# Fitting a minibinder to a PASTA domain-containing protein

A surface that mixes hydrocarbon with charge poses two chemical problems: its nonpolar side chains need shelter from water, and its charged groups need either water or a partner. The site on this PASTA domain-containing protein from Streptosporangiaceae was such a surface, with aromatic and aliphatic residues set among arginines and glutamates. The binder was a 68-residue minibinder of four helices.

Target sequence: MGSALDRDNVHAFVCEVVEWVVDRIRHAERLPRRSRHVRLPDLTGLPVPEARLRAMEAGVTLTLVRTQPNPPPVPGMVIEQSPDPERRVRRDSAVTVWLRF

Starting binder: MSEEDEEIVRRLANSGELERAFTYVRQVAEEELAEDGRLSRRALRVLGDLARQEGDLERARAIYERIQ

Here is the predicted structure of the unmutated complex.
């Protein structure tokens, strides 16, 4: 009964979960009269979880760049970001942050 | 998913900010998939709890069964 639980089963399940999450986000999205551009927050000095929250609130996403090949199991700290804070970018743009652990 | 990530998601969900809770979890889940090809046990537990909170008990059960 469980012999078909290998990689294909796990992959299909993950896809279903991701689709569900996307659907919940889209169902709850506000009407499109919000600005197409947003002002970047200053994320430097924040641990990753707080940087994620600030980015989400500002309407952008993060791309995380680790500065260590085998980081310890703790949140990294943002030491640099690009583009710079206060720049205007399109809503949902990716902001690159560099992490130190 | 860190303990701090979980606390943020739970706070958002408990205050009724479900869209923001799902948006936050989506970002963490996508990072885990990109790095590991899988979701962590903590991410799955949080997703199951969100499904339960929305009343989708079948989905919550399916998610909880996959925690490894």

All structures and outcomes here were computed, and none was confirmed by experiment. Each step altered the best design so far and was compared with it. Residues belong to the binder unless marked as the target's.

## Step 1: A62Y

A62, in helix 4, only grazed target F13. Variant A62Y showed a predicted loss in affinity and was set aside. It had no reliable bound structure, so the cause was uncertain, but a tyrosine ring may have needed more room than the position offered.

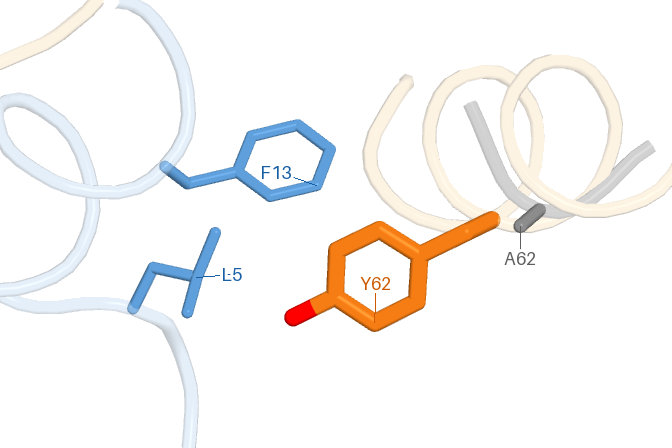
A62Y near target L5 and F13, with the old side chain gray, the new one orange and target residues blue. Only one of the repeated predictions is pictured each time, with dashes for its possible hydrogen bonds; the text follows the consensus of the predictions, so the two can differ.

## Step 2: F22Y+E30L

In helix 2, F22 lay against target W20, V21 and R24, while E30 had no lasting target contact. If tested, F22Y+E30L was expected to come out ahead, and it became the best design so far. Y22 kept the old contacts and added target I25, while L30 stayed off the interface. A slightly longer aromatic side chain plausibly covered more of the target helix, although neither change was tried alone.

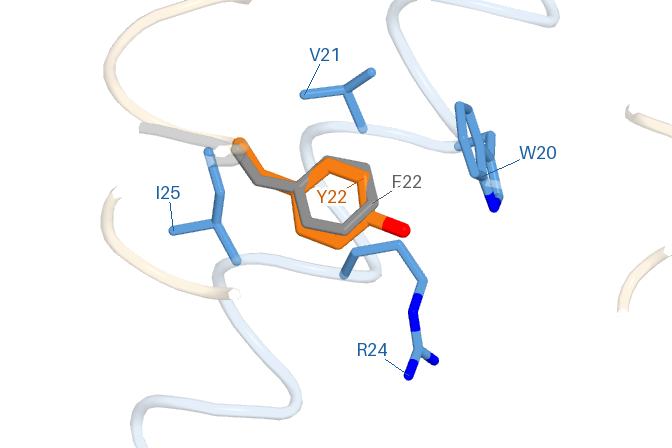
F22Y with target W20, V21, R24 and I25.

## Step 3: L12A+L33D

L12, in helix 1, brushed target M56, and L33, in helix 2, rested on target V14. What followed from L12A+L33D was a large predicted impairment of binding, and the pair was dropped. No dependable pose emerged. Aspartate beside a valine could have buried an unpaired charge, and alanine could have weakened the binder's own packing.

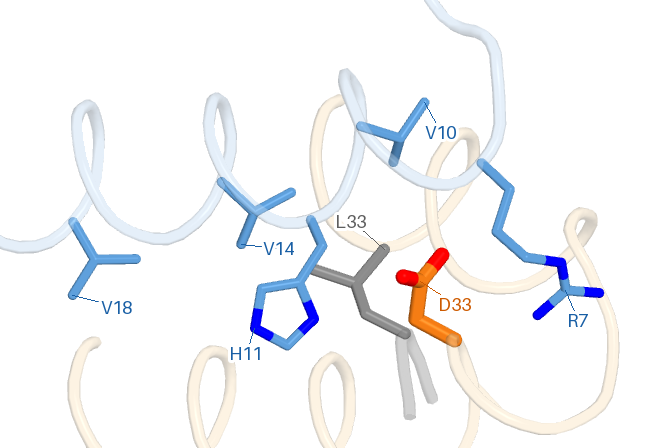
L33D near target V10, H11, V14 and V18.

## Step 4: D5E+R20K+R38E

D5, in helix 1, touched target P49 and formed a salt bridge with target R52. R20, in helix 2, lay on target M56, and loop residue R38 had no regular partner. The D5E+R20K+R38E variant looked like a better binder in the prediction and was carried forward. E5 preserved both contacts, E38 made none, and K20 kept target M56 while pairing with target E57. That salt bridge may have helped, but the three effects could not be separated.

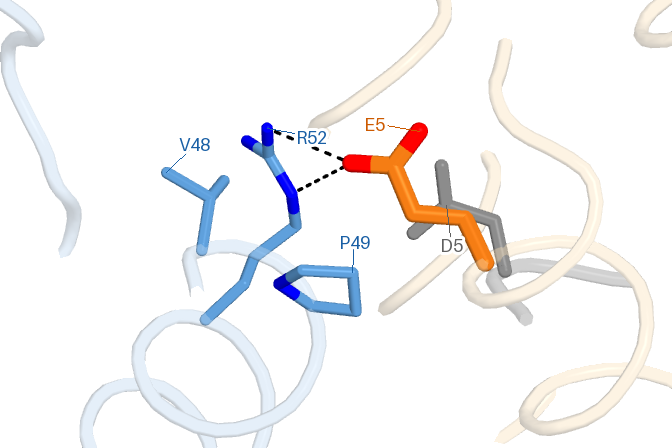
D5E with target V48, P49 and R52.

## Step 5: E4Y+A51F

E4, in the opening loop, touched target P49 and P75, and A51, in helix 3, met target W20. For E4Y+A51F, the computed affinity held roughly steady, and the design stayed as it was. Y4 lay on target P47, P49 and E50, hydrogen-bonding to the last, and F51 still met target W20. However, Y22 and L47 lost that tryptophan, so gains and losses may have cancelled.

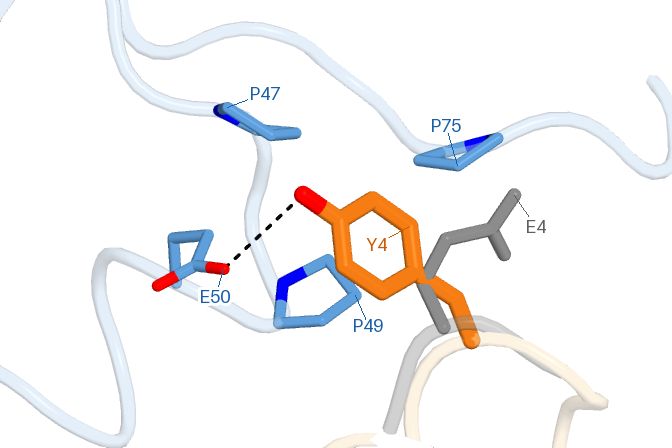
E4Y with target P47, P49, E50 and P75.

## Step 6: E31R

E31, in helix 2, formed a salt bridge with target R52. With E31R, the binder was predicted to hold the target far more loosely, and the change was rejected. No convincing complex was found. Reversing the charge probably replaced an attraction with repulsion between two arginines.

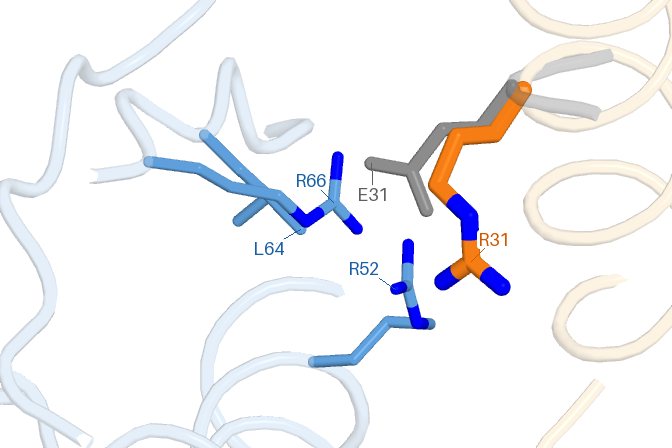
E31R laid onto the earlier design's pose, near target R52, L64 and R66.

## Step 7: T23I+L33V+R66Q

In helix 2, T23 touched target M56 and L33 touched target V14; in helix 4, R66 lay on target F13. Variant T23I+L33V+R66Q gave a modelled loss in affinity and was not kept. I23 and Q66 retained their partners, but V33 met target H11 instead, and L47 lost target W20. Poorer cover of the target's nonpolar helix face was one possible cause.

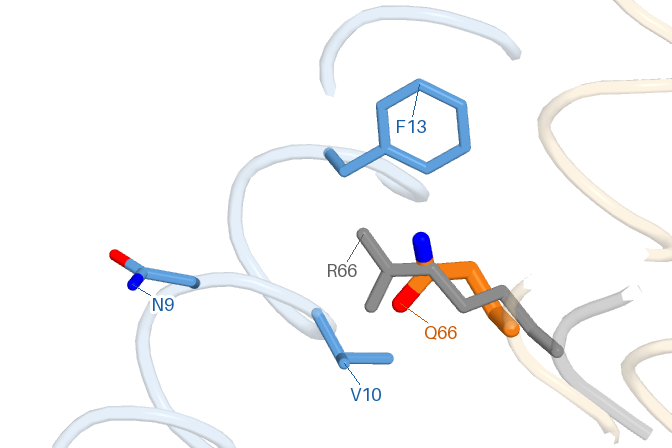
R66Q with target N9, V10 and F13.

## Step 8: K20L+L50G

K20 bridged to target E57 and lay on target M56, while L50, in helix 3, skimmed target W20. K20L+L50G was expected to fall far behind the best design so far and was discarded. Its placement on the target was uncertain. Leucine could not form the salt bridge, and glycine tends to destabilize helices, so either change might have been responsible.

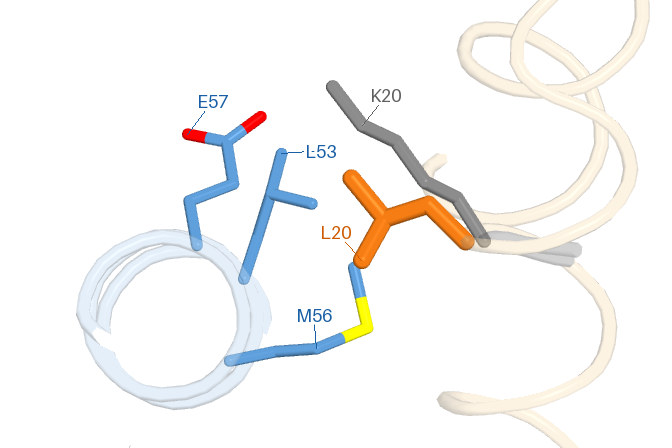
K20L laid onto the earlier design's pose, near target L53, M56 and E57.

## Step 9: L12W+V28W

L12 now lightly touched target L53, and V28, in helix 2, sat against target R52. The predicted consequence of L12W+V28W was severely impaired binding, so neither change was retained. The variant had no trustworthy pose. Two bulky indole rings may have crowded the interface or disturbed the packing between binder helices.

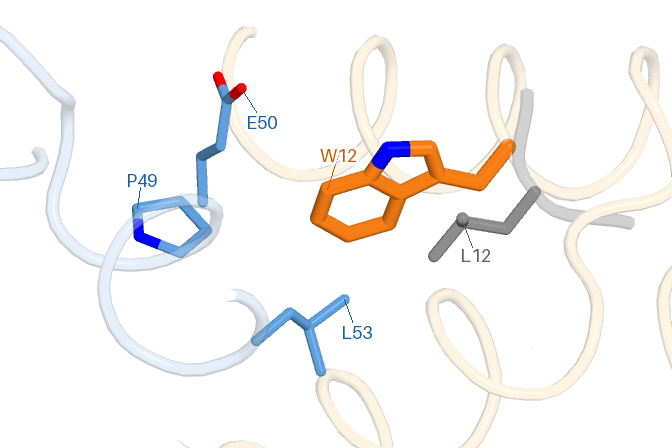
L12W near target P49, E50 and L53.

## Step 10: T23D+L33A

T23 rested on target M56, and L33 on target V14. The T23D+L33A variant looked like a worse binder in the calculation and was left behind. D23 touched target I25 and M56, whereas A33 hardly reached target V14. Placing a carboxylate among nonpolar groups and shortening the leucine could each have carried a cost.

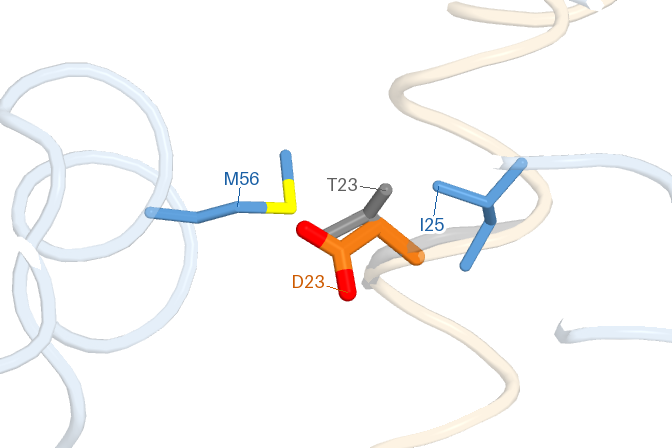
T23D with target I25 and M56.

## Step 11: Y24M+D56Q

Y24, in helix 2, hydrogen-bonded to the backbone of target P49 and lay against target R52, L53 and M56. Loop residue D56 grazed target W20. For Y24M+D56Q, the predicted affinity declined steeply, and both changes were dropped. No credible bound structure remained. Methionine offered neither a ring nor a hydroxyl, a likely explanation, although D56Q may also have contributed.

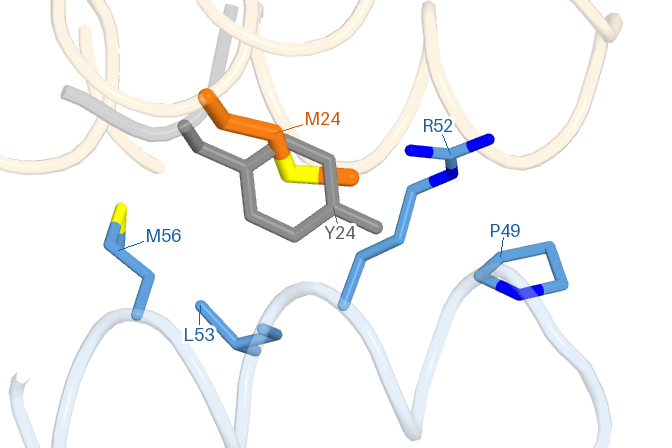
Y24M near target P49, R52, L53 and M56.

## Step 12: L33I+L47A

L33 covered target V14, and L47, in helix 3, covered target W20. With L33I+L47A, the binder was predicted to bind more loosely, so the leucines stayed. I33 kept its contact, but A47 only skimmed target V17 and W20, and Y22 lost target V21 and I25. Removing the bulk of L47 may have loosened the surrounding hydrophobic cluster.

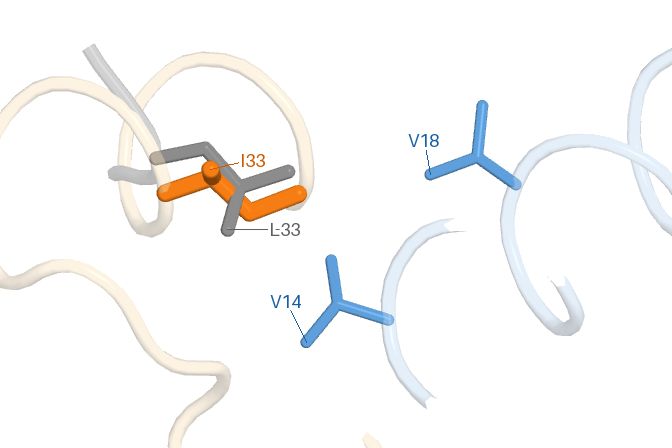
L33I with target V14 and V18.

## Step 13: E5W+R66H

E5 touched target P49 and paired with target R52, while the binder's R66 lay on target F13. Variant E5W+R66H gave a predicted gain in affinity and became the best design so far. H66 stayed on target F13, and Q27 gained target L62. Yet W5 scarcely touched its predecessor's partners, and both the E5 and K20 salt bridges disappeared. Histidine may have suited the neighbouring aromatic ring, but the contacts did not clearly explain the gain.

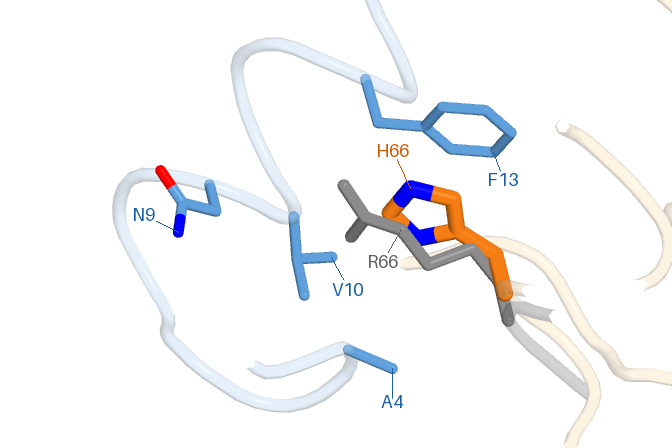
R66H with target A4, N9, V10 and F13.

## Step 14: Y22R+E31W

Y22 lay across target W20, V21, R24 and I25; E31 touched target L64 and paired with target R52. If tested, Y22R+E31W was expected to trail far behind, and it was not adopted. No reliable complex formed in the prediction. R22 would have brought positive charge near target R24, and W31, like R31 earlier, lacked the carboxylate needed for the salt bridge.

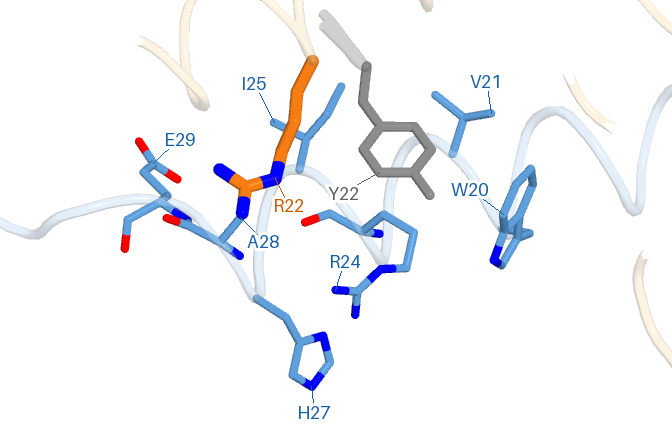
Y22R laid onto the earlier design's pose, near target W20, V21, R24 and I25.

## Step 15: A51V+R59T

A51 in helix 3 and R59 in helix 4 both touched target W20. A51V+R59T brought a large modelled impairment of binding and was rejected. The binder shifted on the target: V51 made no lasting contact, T59 only brushed target W20, and Y22 lost target W20 and R24. Since the larger F51 had been tolerated, bulk alone was an unlikely cause. Valine's branching, which suits helices poorly, or the loss of the long arginine may have mattered more.

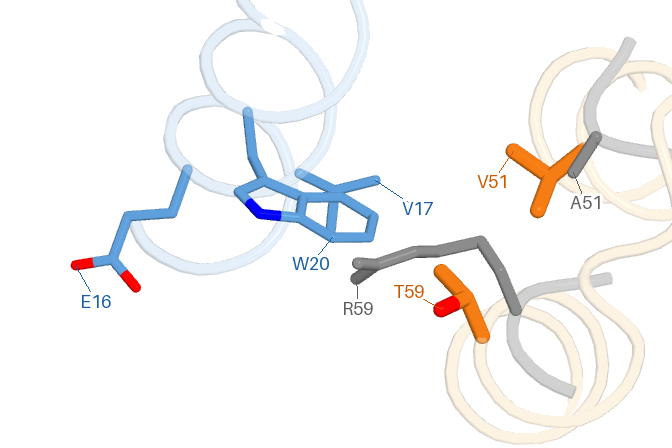
A51V+R59T with target E16, V17 and W20.

## Step 16: K20V+D56W

K20 still lay on target M56, and D56 lightly touched target W20. The K20V+D56W variant looked like a far worse binder in the prediction and was set aside. Without a dependable pose, the reason remained open. Position 20 may have needed a long, basic side chain, or the loop may have relied on aspartate for its shape.

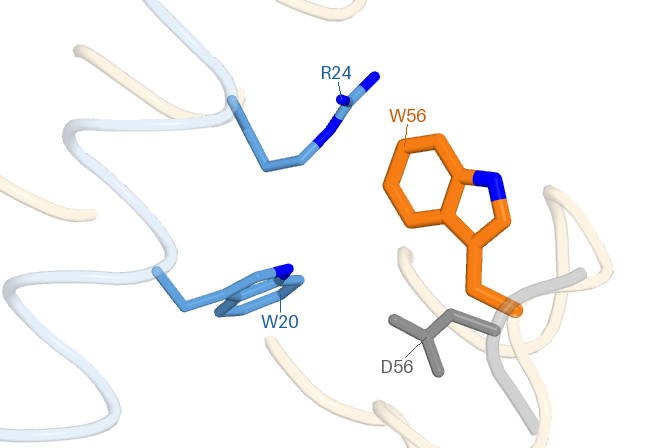
D56W laid onto the earlier design's pose, near target W20 and R24.

## Step 17: E19D

E19, in helix 2, touched target A28 and E29. For E19D, the predicted affinity improved, and the change was kept. D19 retained target A28, left target E29 and formed a salt bridge with target R24. Elsewhere, L44 gained target V17 and H66 gained target V10. Removing one methylene apparently moved the carboxylate from a like charge toward an opposite one.

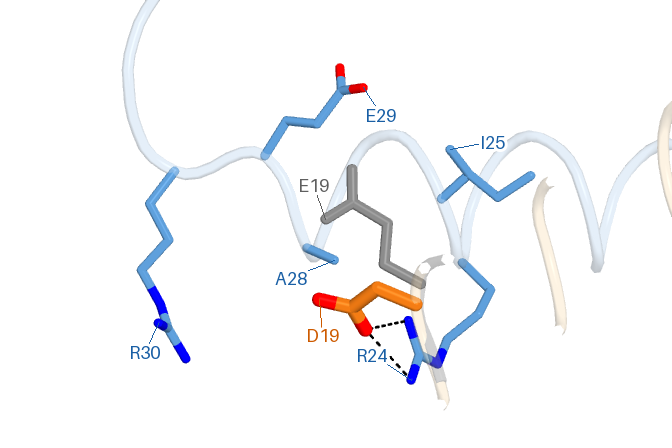
E19D with target R24, I25, A28 and E29.

## The resulting design

The best design overall came from step 17 and differed from the start by D5W+E19D+R20K+F22Y+E30L+R38E+R66H. It was predicted to bind far better than the starting design, with a confidently modelled interface.

Final binder: MSEEWEEIVRRLANSGELDKAYTYVRQVALEELAEDGELSRRALRVLGDLARQEGDLERARAIYEHIQ

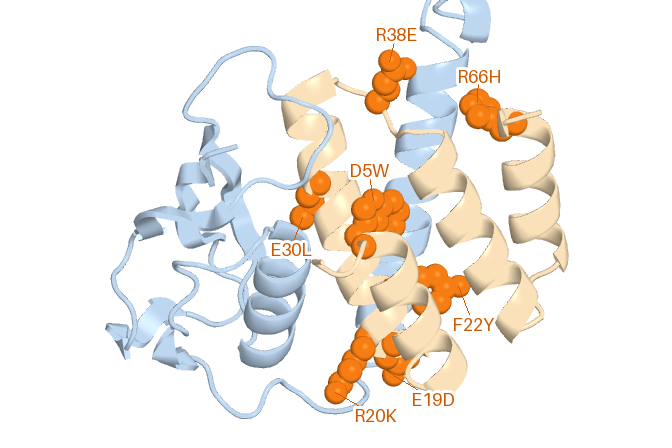
The final complex, with the target pale blue, the binder pale orange and side chains that differ from the start as orange spheres.

## What the target wanted from a binder

The predictions favored broad cover of the target helix bearing F13, V17, W20, V21 and I25. The binder supplied this through an aromatic ring at 22, aliphatic side chains at 44, 47 and 63, arginine at 59 and histidine at 66. On the neighbouring patch, Y24 combined packing on target P49, R52 and L53 with a backbone hydrogen bond, while K20 and T23 covered target M56.

The predictions also favored acids facing the target's arginines: D19 and E54 at target R24, E31 at target R52, and E35 at target R66. Single changes gave the clearest evidence, supporting aspartate at 19 and arguing against arginine at 31 and tyrosine at 62.

Other cautions rested on combined changes. Variants fared worse when they replaced L12, T23, Y24, L33 or D56, put an aliphatic residue at 20, enlarged V28, or trimmed L47, L50 or R59. Overall, the predictions favored preserving the hydrophobic cluster and placing charges precisely, while added bulk gave no dependable benefit.